Tuning a helical minibinder against a general stress protein

The target was a general stress protein with an FMN-binding split barrel domain, and the sequence used may represent just one domain of it.

Target sequence: MAGTESISKVTDIINDSHIGMFTTINEEGALVSRPLAVQDVKDDGDMWFFTGEGTSQVAHIAADPRVNVSFGKRTEWVSVAGTAEVVRDRAKIHELWNQAVEAWFPDGPDTPGVVLLRVDSDSAEYWTSPGGTAATVLQWVKSKVTHSRMSVGESGTVEL

The site spanned several strands of the barrel and the loops and helices around them. It included the target's H18 and I19, a strand running through L36 and A37, the region from F50 to Q57, and a helix and loop from Q99 to P106. The binder was a helical protein of 64 residues.

Starting binder: GVEEYVQQVREANFSRRAVVSIGRYLRAQGDRERAREFLQIILAEAADNRLISEIAVFALNQLD

Computed backbone of the complex, before any changes:
């Protein structure tokens, strides 16, 4: 019960803030950040971002997938730790395609060089104000079980 | 400066058409720095407008 409310609070803050500071590890091992816009996050915990193939974050993620994405407005903040991958699947790009991306790329979701970042969220921490309490959302347990993997004791494998 | 272009967007109530057309115009002039400056101001002033802020962030990301 409490974990479900915390996950919902985190996703609400993320979706209300919409733009996050996306932090990657560069080739020198430094943490560097830029603003990116998240597509709406449901309670499964995945975050999706449109970006370009030639951007620094794509190169950084390919070399080291560890990331942090933080969101905040005046009274609510969240920090998400996880791993990222670059997704070039045209079906997924079509699924998430929207008015904002189309405004800049009017040729549509098959435009060369448009890719997605998927963040597999491991944990999140959030803070609220005024008088708000900082709370930690423990790791979102996410299984990468494929359909072909038979569950061994179903309780040992969870998808968000 | 880019203030004249920002003022045009303000007068258009931050319409998508105004933001995109001016952003593309500055890009087409080869003036990458003015396009970046323009989009940064749009992002700051339209932070509560989800569509416009997403457009500005995506466009800025593509300028690098």
């Amino acid at each position: 019960m409490a974990g479900t409310e915390s996950i919902s609070k985190v996703t609400d803050i993320i979706n209300d803030s919409h733009i996050g500071m996306f932090t990657t590890i560069n080739e020198e091992g430094a943490l560097v950040s830029r603003p990116l816009a998240v597509q709406d996050v449901k309670d499964d915990g995945d975050m999706w971002f449109f970006t370009g193939e030639g951007t620094s974050q794509v190169a950084h993620i390919a070399a080291d997938p560890r990331v942090n994405v933080s969101f905040g407005k005046r009274t609510e903040w969240v920090s998400v730790a996880g791993t990222a991958e670059v997704v070039r699947d045209r079906a997924k790009i079509h699924e998430l395609w929207n008015q904002a991306v189309e405004a800049w790329f009017p040729d549509g979701p098959d435009t060369p060089g448009v890719v997605l970042l998927r963040v597999d969220s491991d944990s999140a921490e959030y803070w609220t104000s005024p008088g708000g309490t900082a709370a930690t959302v423990l790791q979102w347990v996410k299984s990468k079980v494929t359909h072909s993997r038979m569950s061994v004791g179903e309780s040992g494998t969870v998808e968000l | 400066g880019v203030e004249e272009y920002v003022q045009q967007v303000r007068e258009a109530n931050f319409s998508r058409r105004a933001v995109v057309s001016i952003g593309r115009y500055l890009r087409a002039q080869g003036d990458r720095e003015r396009a970046r400056e323009f989009l940064q101001i749009i992002l700051a002033e339209a932070a509560d407008n989800r569509l416009i802020s997403e457009i500005a962030v995506f466009a800025l990301n593509q300028l690098d």

At the start, the binder's fourth helix lay across the site, while R24 reached over from its second helix. Every structure and every effect on binding described here came from computation, and none from experiment. Each mutant was built on the best design so far, the incumbent, and compared with it.

The first mutant was R27K+E54H, and its predicted affinity improved over the starting design. Position 27, in the second helix, made no lasting contact as either arginine or lysine. In the fourth helix, E54 had hydrogen bonded to the target's H18 and Q39. Histidine kept the bond to H18 and stayed against A37 and A100, but let go of Q39. The binder's R50 also gained a hydrogen bond to the backbone of the target's N15. Neither mutation could be credited alone, and both went into the new incumbent.

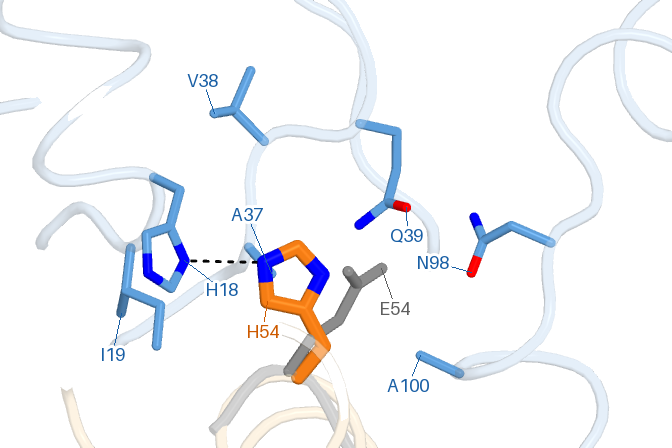
E54H among the target's H18, I19, A37, Q39 and A100, with the old side chain in gray, the new one in orange and target residues in blue. Here and below, any dashes link polar atoms that lie close in one sampled model; the text follows the consensus of the predictions, so the two can differ.

The binder was next changed by A59N, and what followed was a large predicted impairment. A59, in the fourth helix, had rested against the target's W104. With asparagine there, the complex could not be modelled with confidence, so there were no new contacts to read. A larger, polar side chain may simply not have fitted beside the tryptophan ring. Alanine stayed.

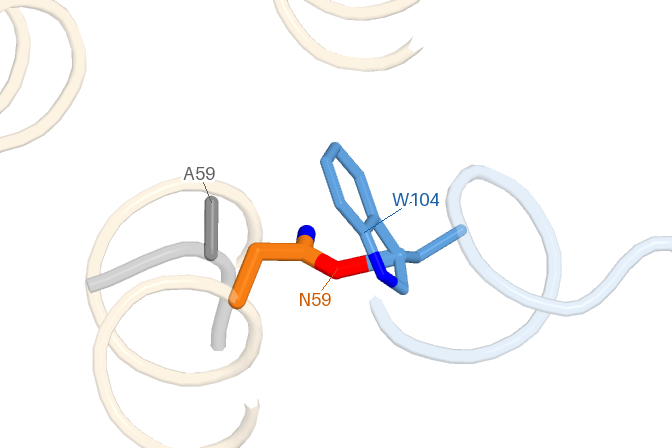
A59N beside the target's W104.

The predicted effect of G23Q on binding was positive. Glycine, in the second helix, had only grazed the target's W104, whereas glutamine lay against it. The binder's I55 also gained contact with W104 and a backbone hydrogen bond to it, although R24 stopped leaning on that residue and D48 lost a salt bridge to the target's K73. Glutamine probably filled space that glycine had left empty, and it is also the better helix former. It joined the incumbent.

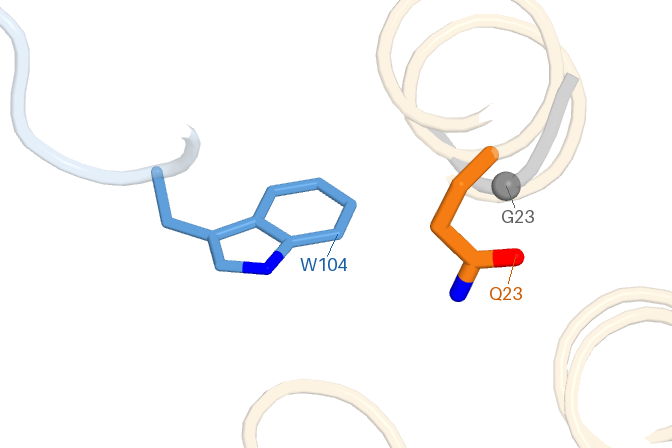
G23Q and the target's W104.

With N61Y, predicted affinity fell far below the incumbent's. Near the end of the fourth helix, N61 had touched the target's L36 and hydrogen bonded to T51 and Q57. Tyrosine lay against P35 instead and kept a bond to Q57 through its own backbone. The short amide seemed to suit these polar partners in a way that a bulky ring could not, and N61 was retained.

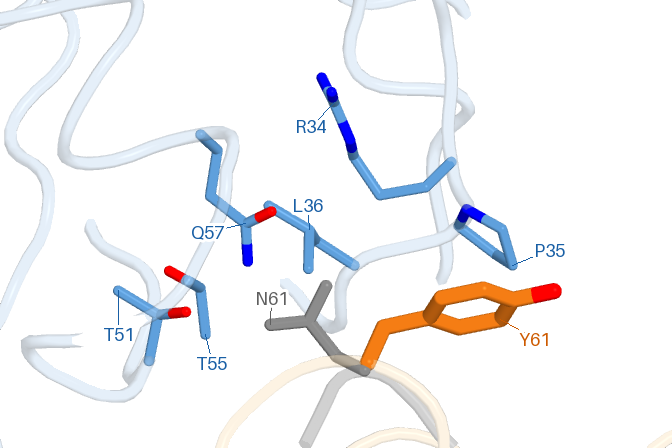
N61Y with the target's P35, L36, T51 and Q57.

Changing the binder by H54E, a return to the starting residue, had no net effect on predicted binding. Histidine had hydrogen bonded to the target's H18 and touched I19 and A37. Glutamate sat against H18, A37 and A100 without that bond, while the binder's R50 regained a salt bridge to the target's D40. The two residues looked interchangeable in this background, which cautioned against crediting histidine for the earlier gain. The incumbent kept H54.

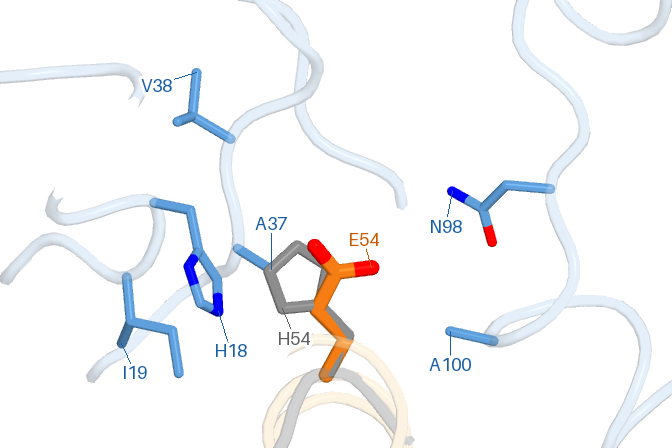
H54E near the target's H18, I19, A37 and A100.

The modelled effect of R24Y+Q62A was strongly negative. R24 had hydrogen bonded to the backbone of the target's W104, and Q62, at the end of the fourth helix, to the backbone of G52. Neither replacement held on to the target, and the binder's V20 came away from the target's A103 and W104. Long polar side chains are good at reaching exposed backbone, so either loss could have mattered, but the pair did not show which. Both mutations were dropped.

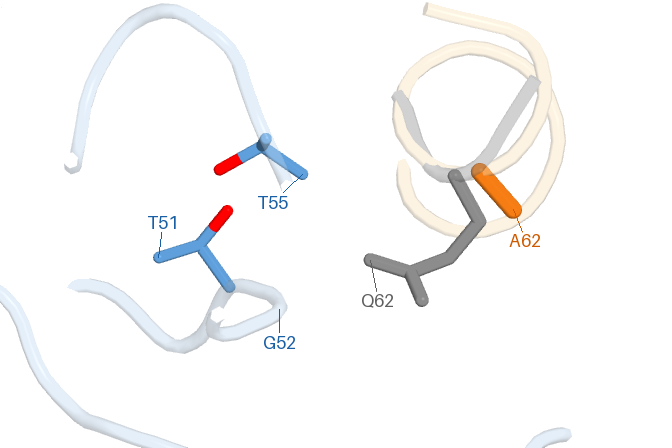
Q62A with the target's T51, G52 and T55.

N13G left predicted affinity about where it was. This position lay in a binder loop, and neither asparagine nor glycine engaged the target. Loops often accommodate glycine well, and with no contact at stake there was apparently little to gain or lose. The incumbent stood.

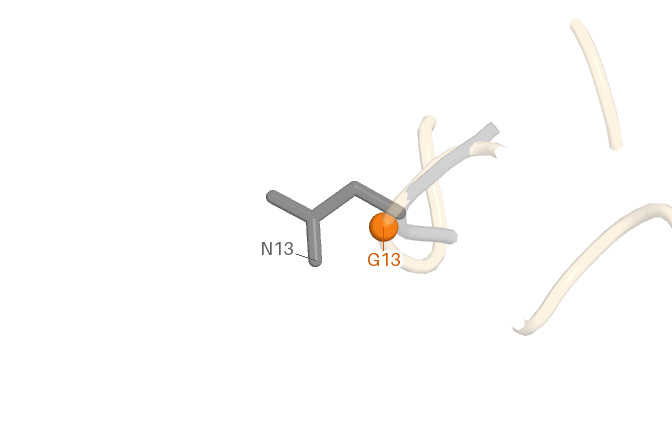
N13G, with no target residue near enough to be drawn.

The binder was then changed by A47Q, with no net effect on computed binding. In the loop before the fourth helix, alanine only brushed the target's H18, and glutamine did the same. The extra length and the amide found no partner, and the mutation was not kept.

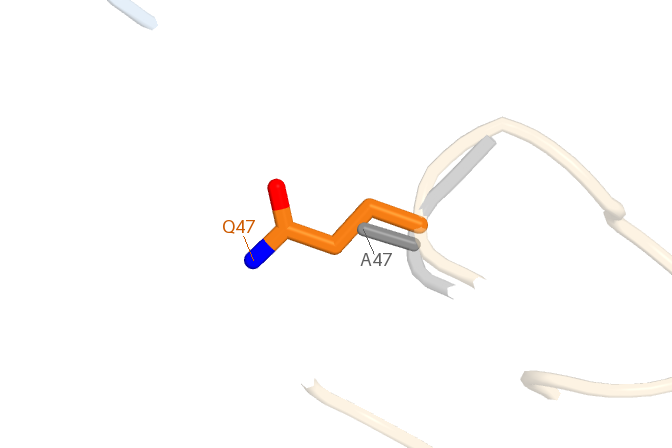
A47Q, with no target residue close enough to appear.

The effect of A59D on predicted binding was negative, and large. Aspartate lost the contact that alanine had made with the target's W104. The binder's Q23 also came off W104, and its V20 and L51 left the target's A103 and Q99. A charge is costly to bury against an aromatic ring, but since neutral asparagine had also fared badly, added size was a plausible shared cause. A59 remained.

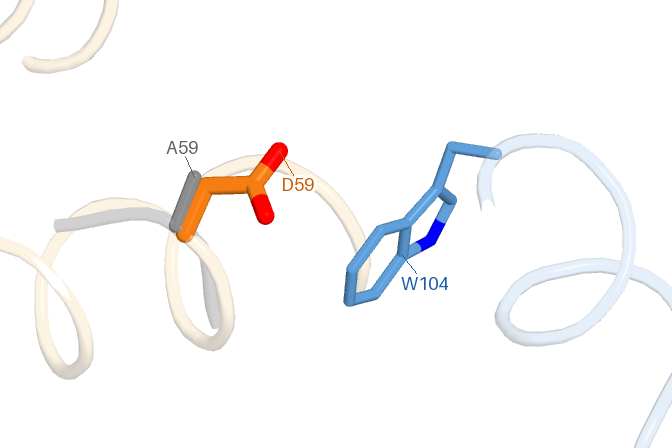
A59D next to the target's W104.

For F58M, modelled affinity was greatly diminished. From the fourth helix, F58 had reached into a largely hydrophobic pocket, touching the target's F50, T51, W104 and F105. Methionine touched only V101 and F105, and the binder's R24 and H54 lost their hydrogen bonds to the target's W104 and H18. A flexible, unbranched chain may have seated the helix less well than the ring did. The incumbent kept phenylalanine.

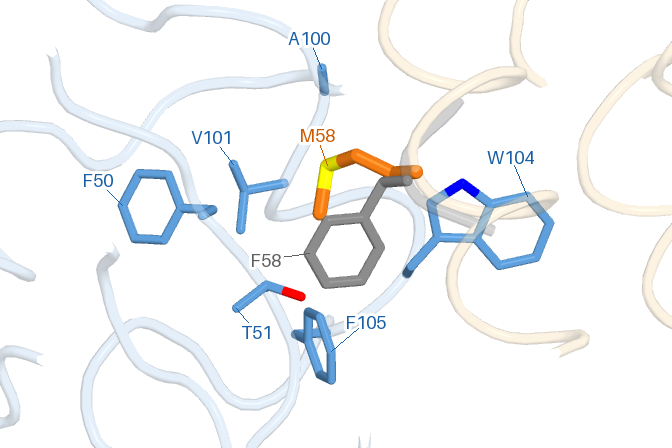
F58M among the target's F50, T51, V101, W104 and F105.

Changing the binder by L51K brought a large predicted impairment. Early in the fourth helix, leucine had nestled against the target's Q99 and A100, which lysine hardly reached. The binder's V20 also lost contact with the target's A103. This patch on the target helix appeared to prefer a branched, nonpolar side chain to a long, charged one, and L51 stayed.

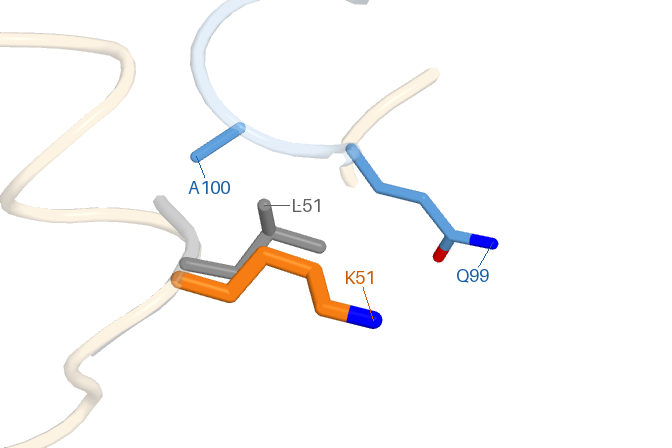
L51K with the target's Q99 and A100.

The computed effect of H54L was strongly negative. Histidine had hydrogen bonded to the target's H18 while lying against I19 and A37, but the leucine mutant gave no trustworthy model of the complex. Both histidine and glutamate had been tolerated here, which suggested a need for polarity beside the target's H18 and Q39. The mutation was set aside.

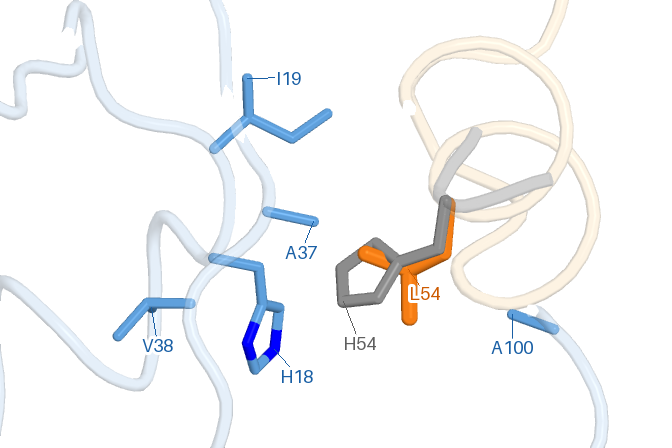
H54L near the target's H18, I19, A37 and A100.

L43I roughly retained the incumbent's predicted affinity. Leucine, in the third helix, had only skimmed the target's I19, and isoleucine made no persistent contact. Elsewhere, the binder's F58 picked up the target's V101 while V20 lost A103. Exchanging similar hydrophobic residues at the rim seemed to matter little, and the incumbent was unchanged.

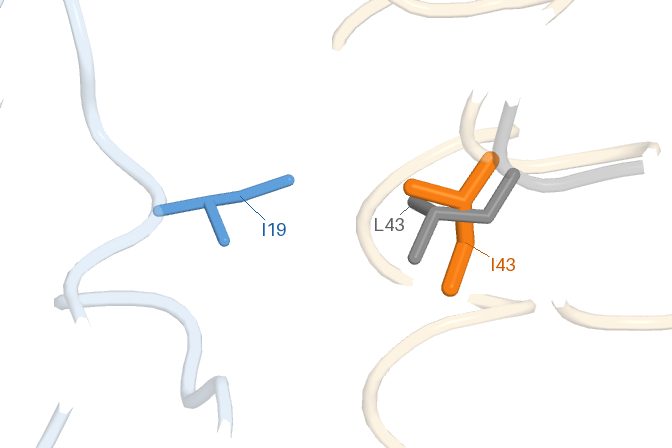
L43I and the target's I19.

The binder was changed by A47W+R50K, and predicted binding was impaired. Tryptophan reached from the loop to the target's I19, a contact alanine had lacked. At the start of the fourth helix, lysine stayed against the target's H18 but lost arginine's hydrogen bond to the backbone of N15. That lost bond may have outweighed the new contact, or the tryptophan may itself have been awkward. Neither mutation was carried forward.

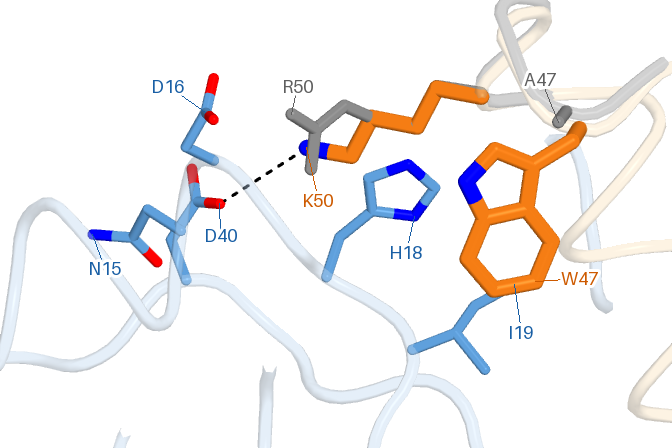
A47W+R50K with the target's N15, D16, H18, I19 and D40.

The predicted effect of A35L was strongly positive. Alanine, in the third helix, had been out of touch with the target, while leucine reached W104. The binder's R16 also engaged, touching the target's Q99, hydrogen bonding to its backbone and forming a salt bridge with E102. In exchange, the binder's V20 lost contact with W104, and R24 and I55 lost their hydrogen bonds to it. Leucine probably extended the nonpolar wall around the tryptophan and let the binder settle a little differently. This mutant became the incumbent.

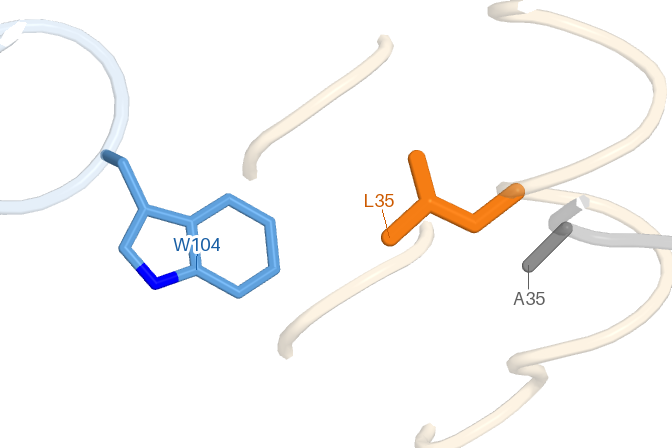
A35L and the target's W104.

With F58L, predicted affinity stayed about level with the new incumbent. Phenylalanine had touched the target's F50, T51, V101, W104 and F105, and leucine kept only V101. The binder's H54 lost its bond to the target's H18, while R50 gained a salt bridge to D40. The contacts did not explain why leucine was tolerated when methionine had not been, although the binder had acquired L35 in between. F58 was kept.

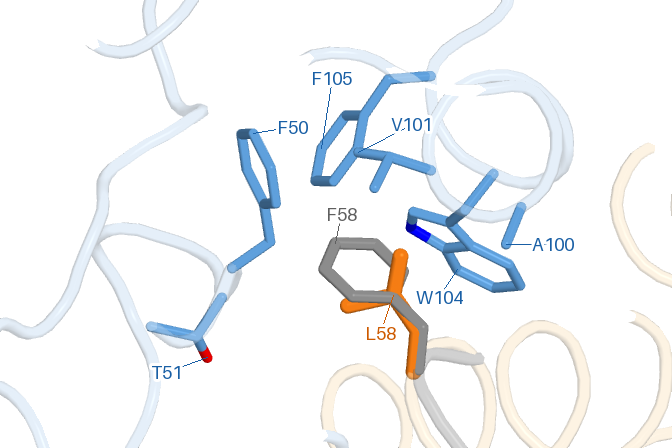
F58L among the target's F50, T51, V101, W104 and F105.

Changing the binder by S53V+Q62M had no net effect on modelled binding. In the fourth helix, valine made real contact with the target's I19, which serine had only brushed, though the binder's H54 moved off I19. Methionine gave up glutamine's hydrogen bond to the backbone of the target's G52 and lay against G52, W104 and F105. Nonpolar contact may have balanced the lost bond, but the separate effects were unknown. Neither mutation was adopted.

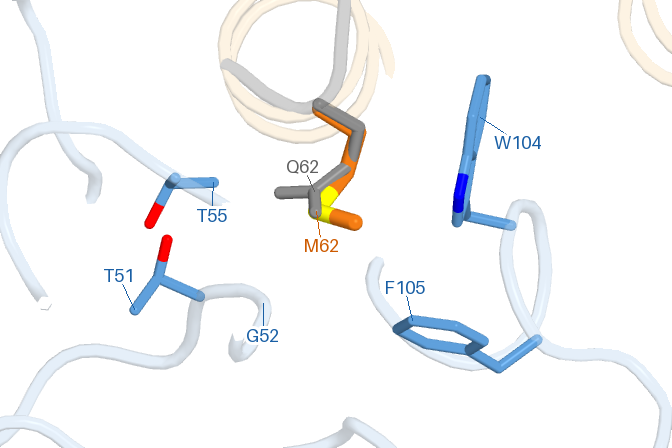
Q62M with the target's G52, W104 and F105.

The effect of L35Y on predicted binding was strongly negative. Tyrosine still touched the target's W104, as leucine had. However, the binder's Q23 was parted from W104, and R24 lost both its contact with the target's A103 and its hydrogen bond to the backbone of E102. Alanine had apparently been too short here, and tyrosine seemed bulky enough to displace its neighbours. Leucine stayed.

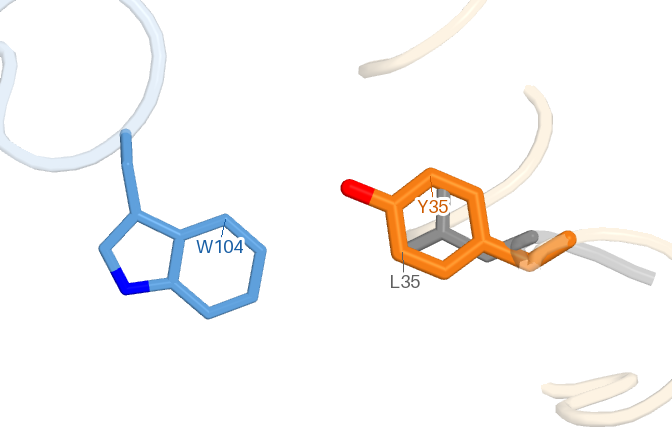
L35Y beside the target's W104.

For A59M, predicted affinity dropped far below the incumbent's. Methionine kept alanine's contact with the target's W104 and added A103. Yet the binder's V20 and Q23 lost their hold on A103, and R16 lost its salt bridge to the target's E102. Polar, charged and now hydrophobic replacements had all done badly, which pointed to a lack of room at position 59. Alanine was retained.

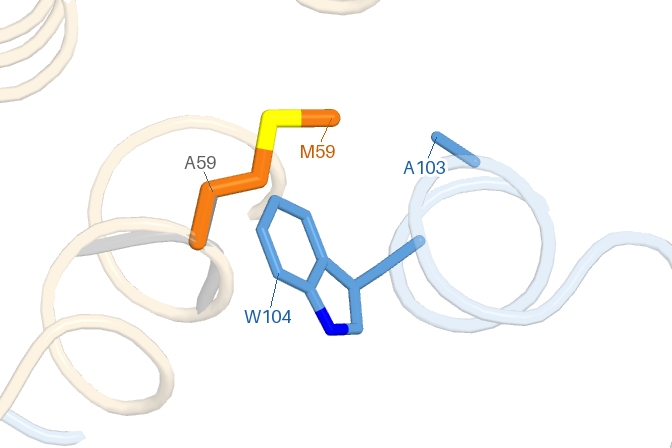
A59M with the target's A103 and W104.

The best design overall was the incumbent carrying G23Q+R27K+A35L+E54H, which was predicted to bind far better than the start and had a confidently modelled interface.

Final binder: GVEEYVQQVREANFSRRAVVSIQRYLKAQGDRERLREFLQIILAEAADNRLISHIAVFALNQLD

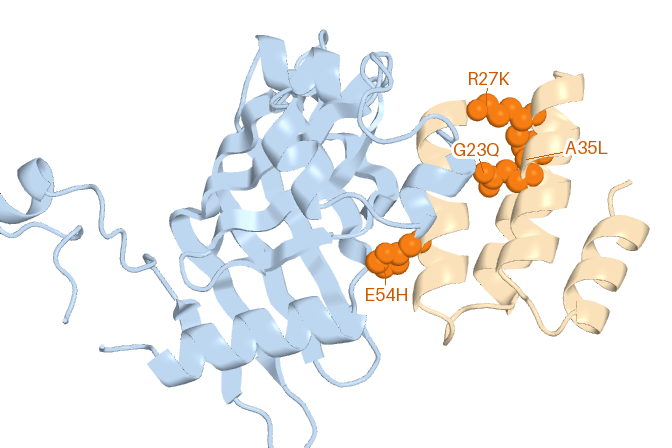
The whole final complex, with the target in pale blue, the binder in pale orange and the side chains that differ from the start as orange spheres.

Above all, the predictions favored a close fit around the target's W104. In the final model, the binder's Q23, K27, L35, F58, A59, Q62 and L63 all touched it. Glutamine at 23 and leucine at 35 each improved predicted binding on their own, apparently by filling gaps. Size had limits, though: tyrosine at 35 was disfavored, as was everything tried in place of alanine at 59.

Along the binder's fourth helix, the predictions favored nonpolar leucine over lysine at 51, against the target's Q99 and A100. At 58, phenylalanine suited the pocket between the target's F50 and F105, with leucine tolerated in the final background and methionine disfavored in an earlier one. Polar partners called for polar side chains: histidine or glutamate over leucine at 54, beside the target's H18, and asparagine over tyrosine at 61, beside T51 and Q57.

The binder's R16, R24 and R50 hydrogen bonded to the target's backbone and looked worth keeping, although none was tested alone. Binder positions 13, 43 and 47 offered no gain with the residues tried. The main thing to avoid was a side chain that added a contact of its own while pushing its neighbours off the target.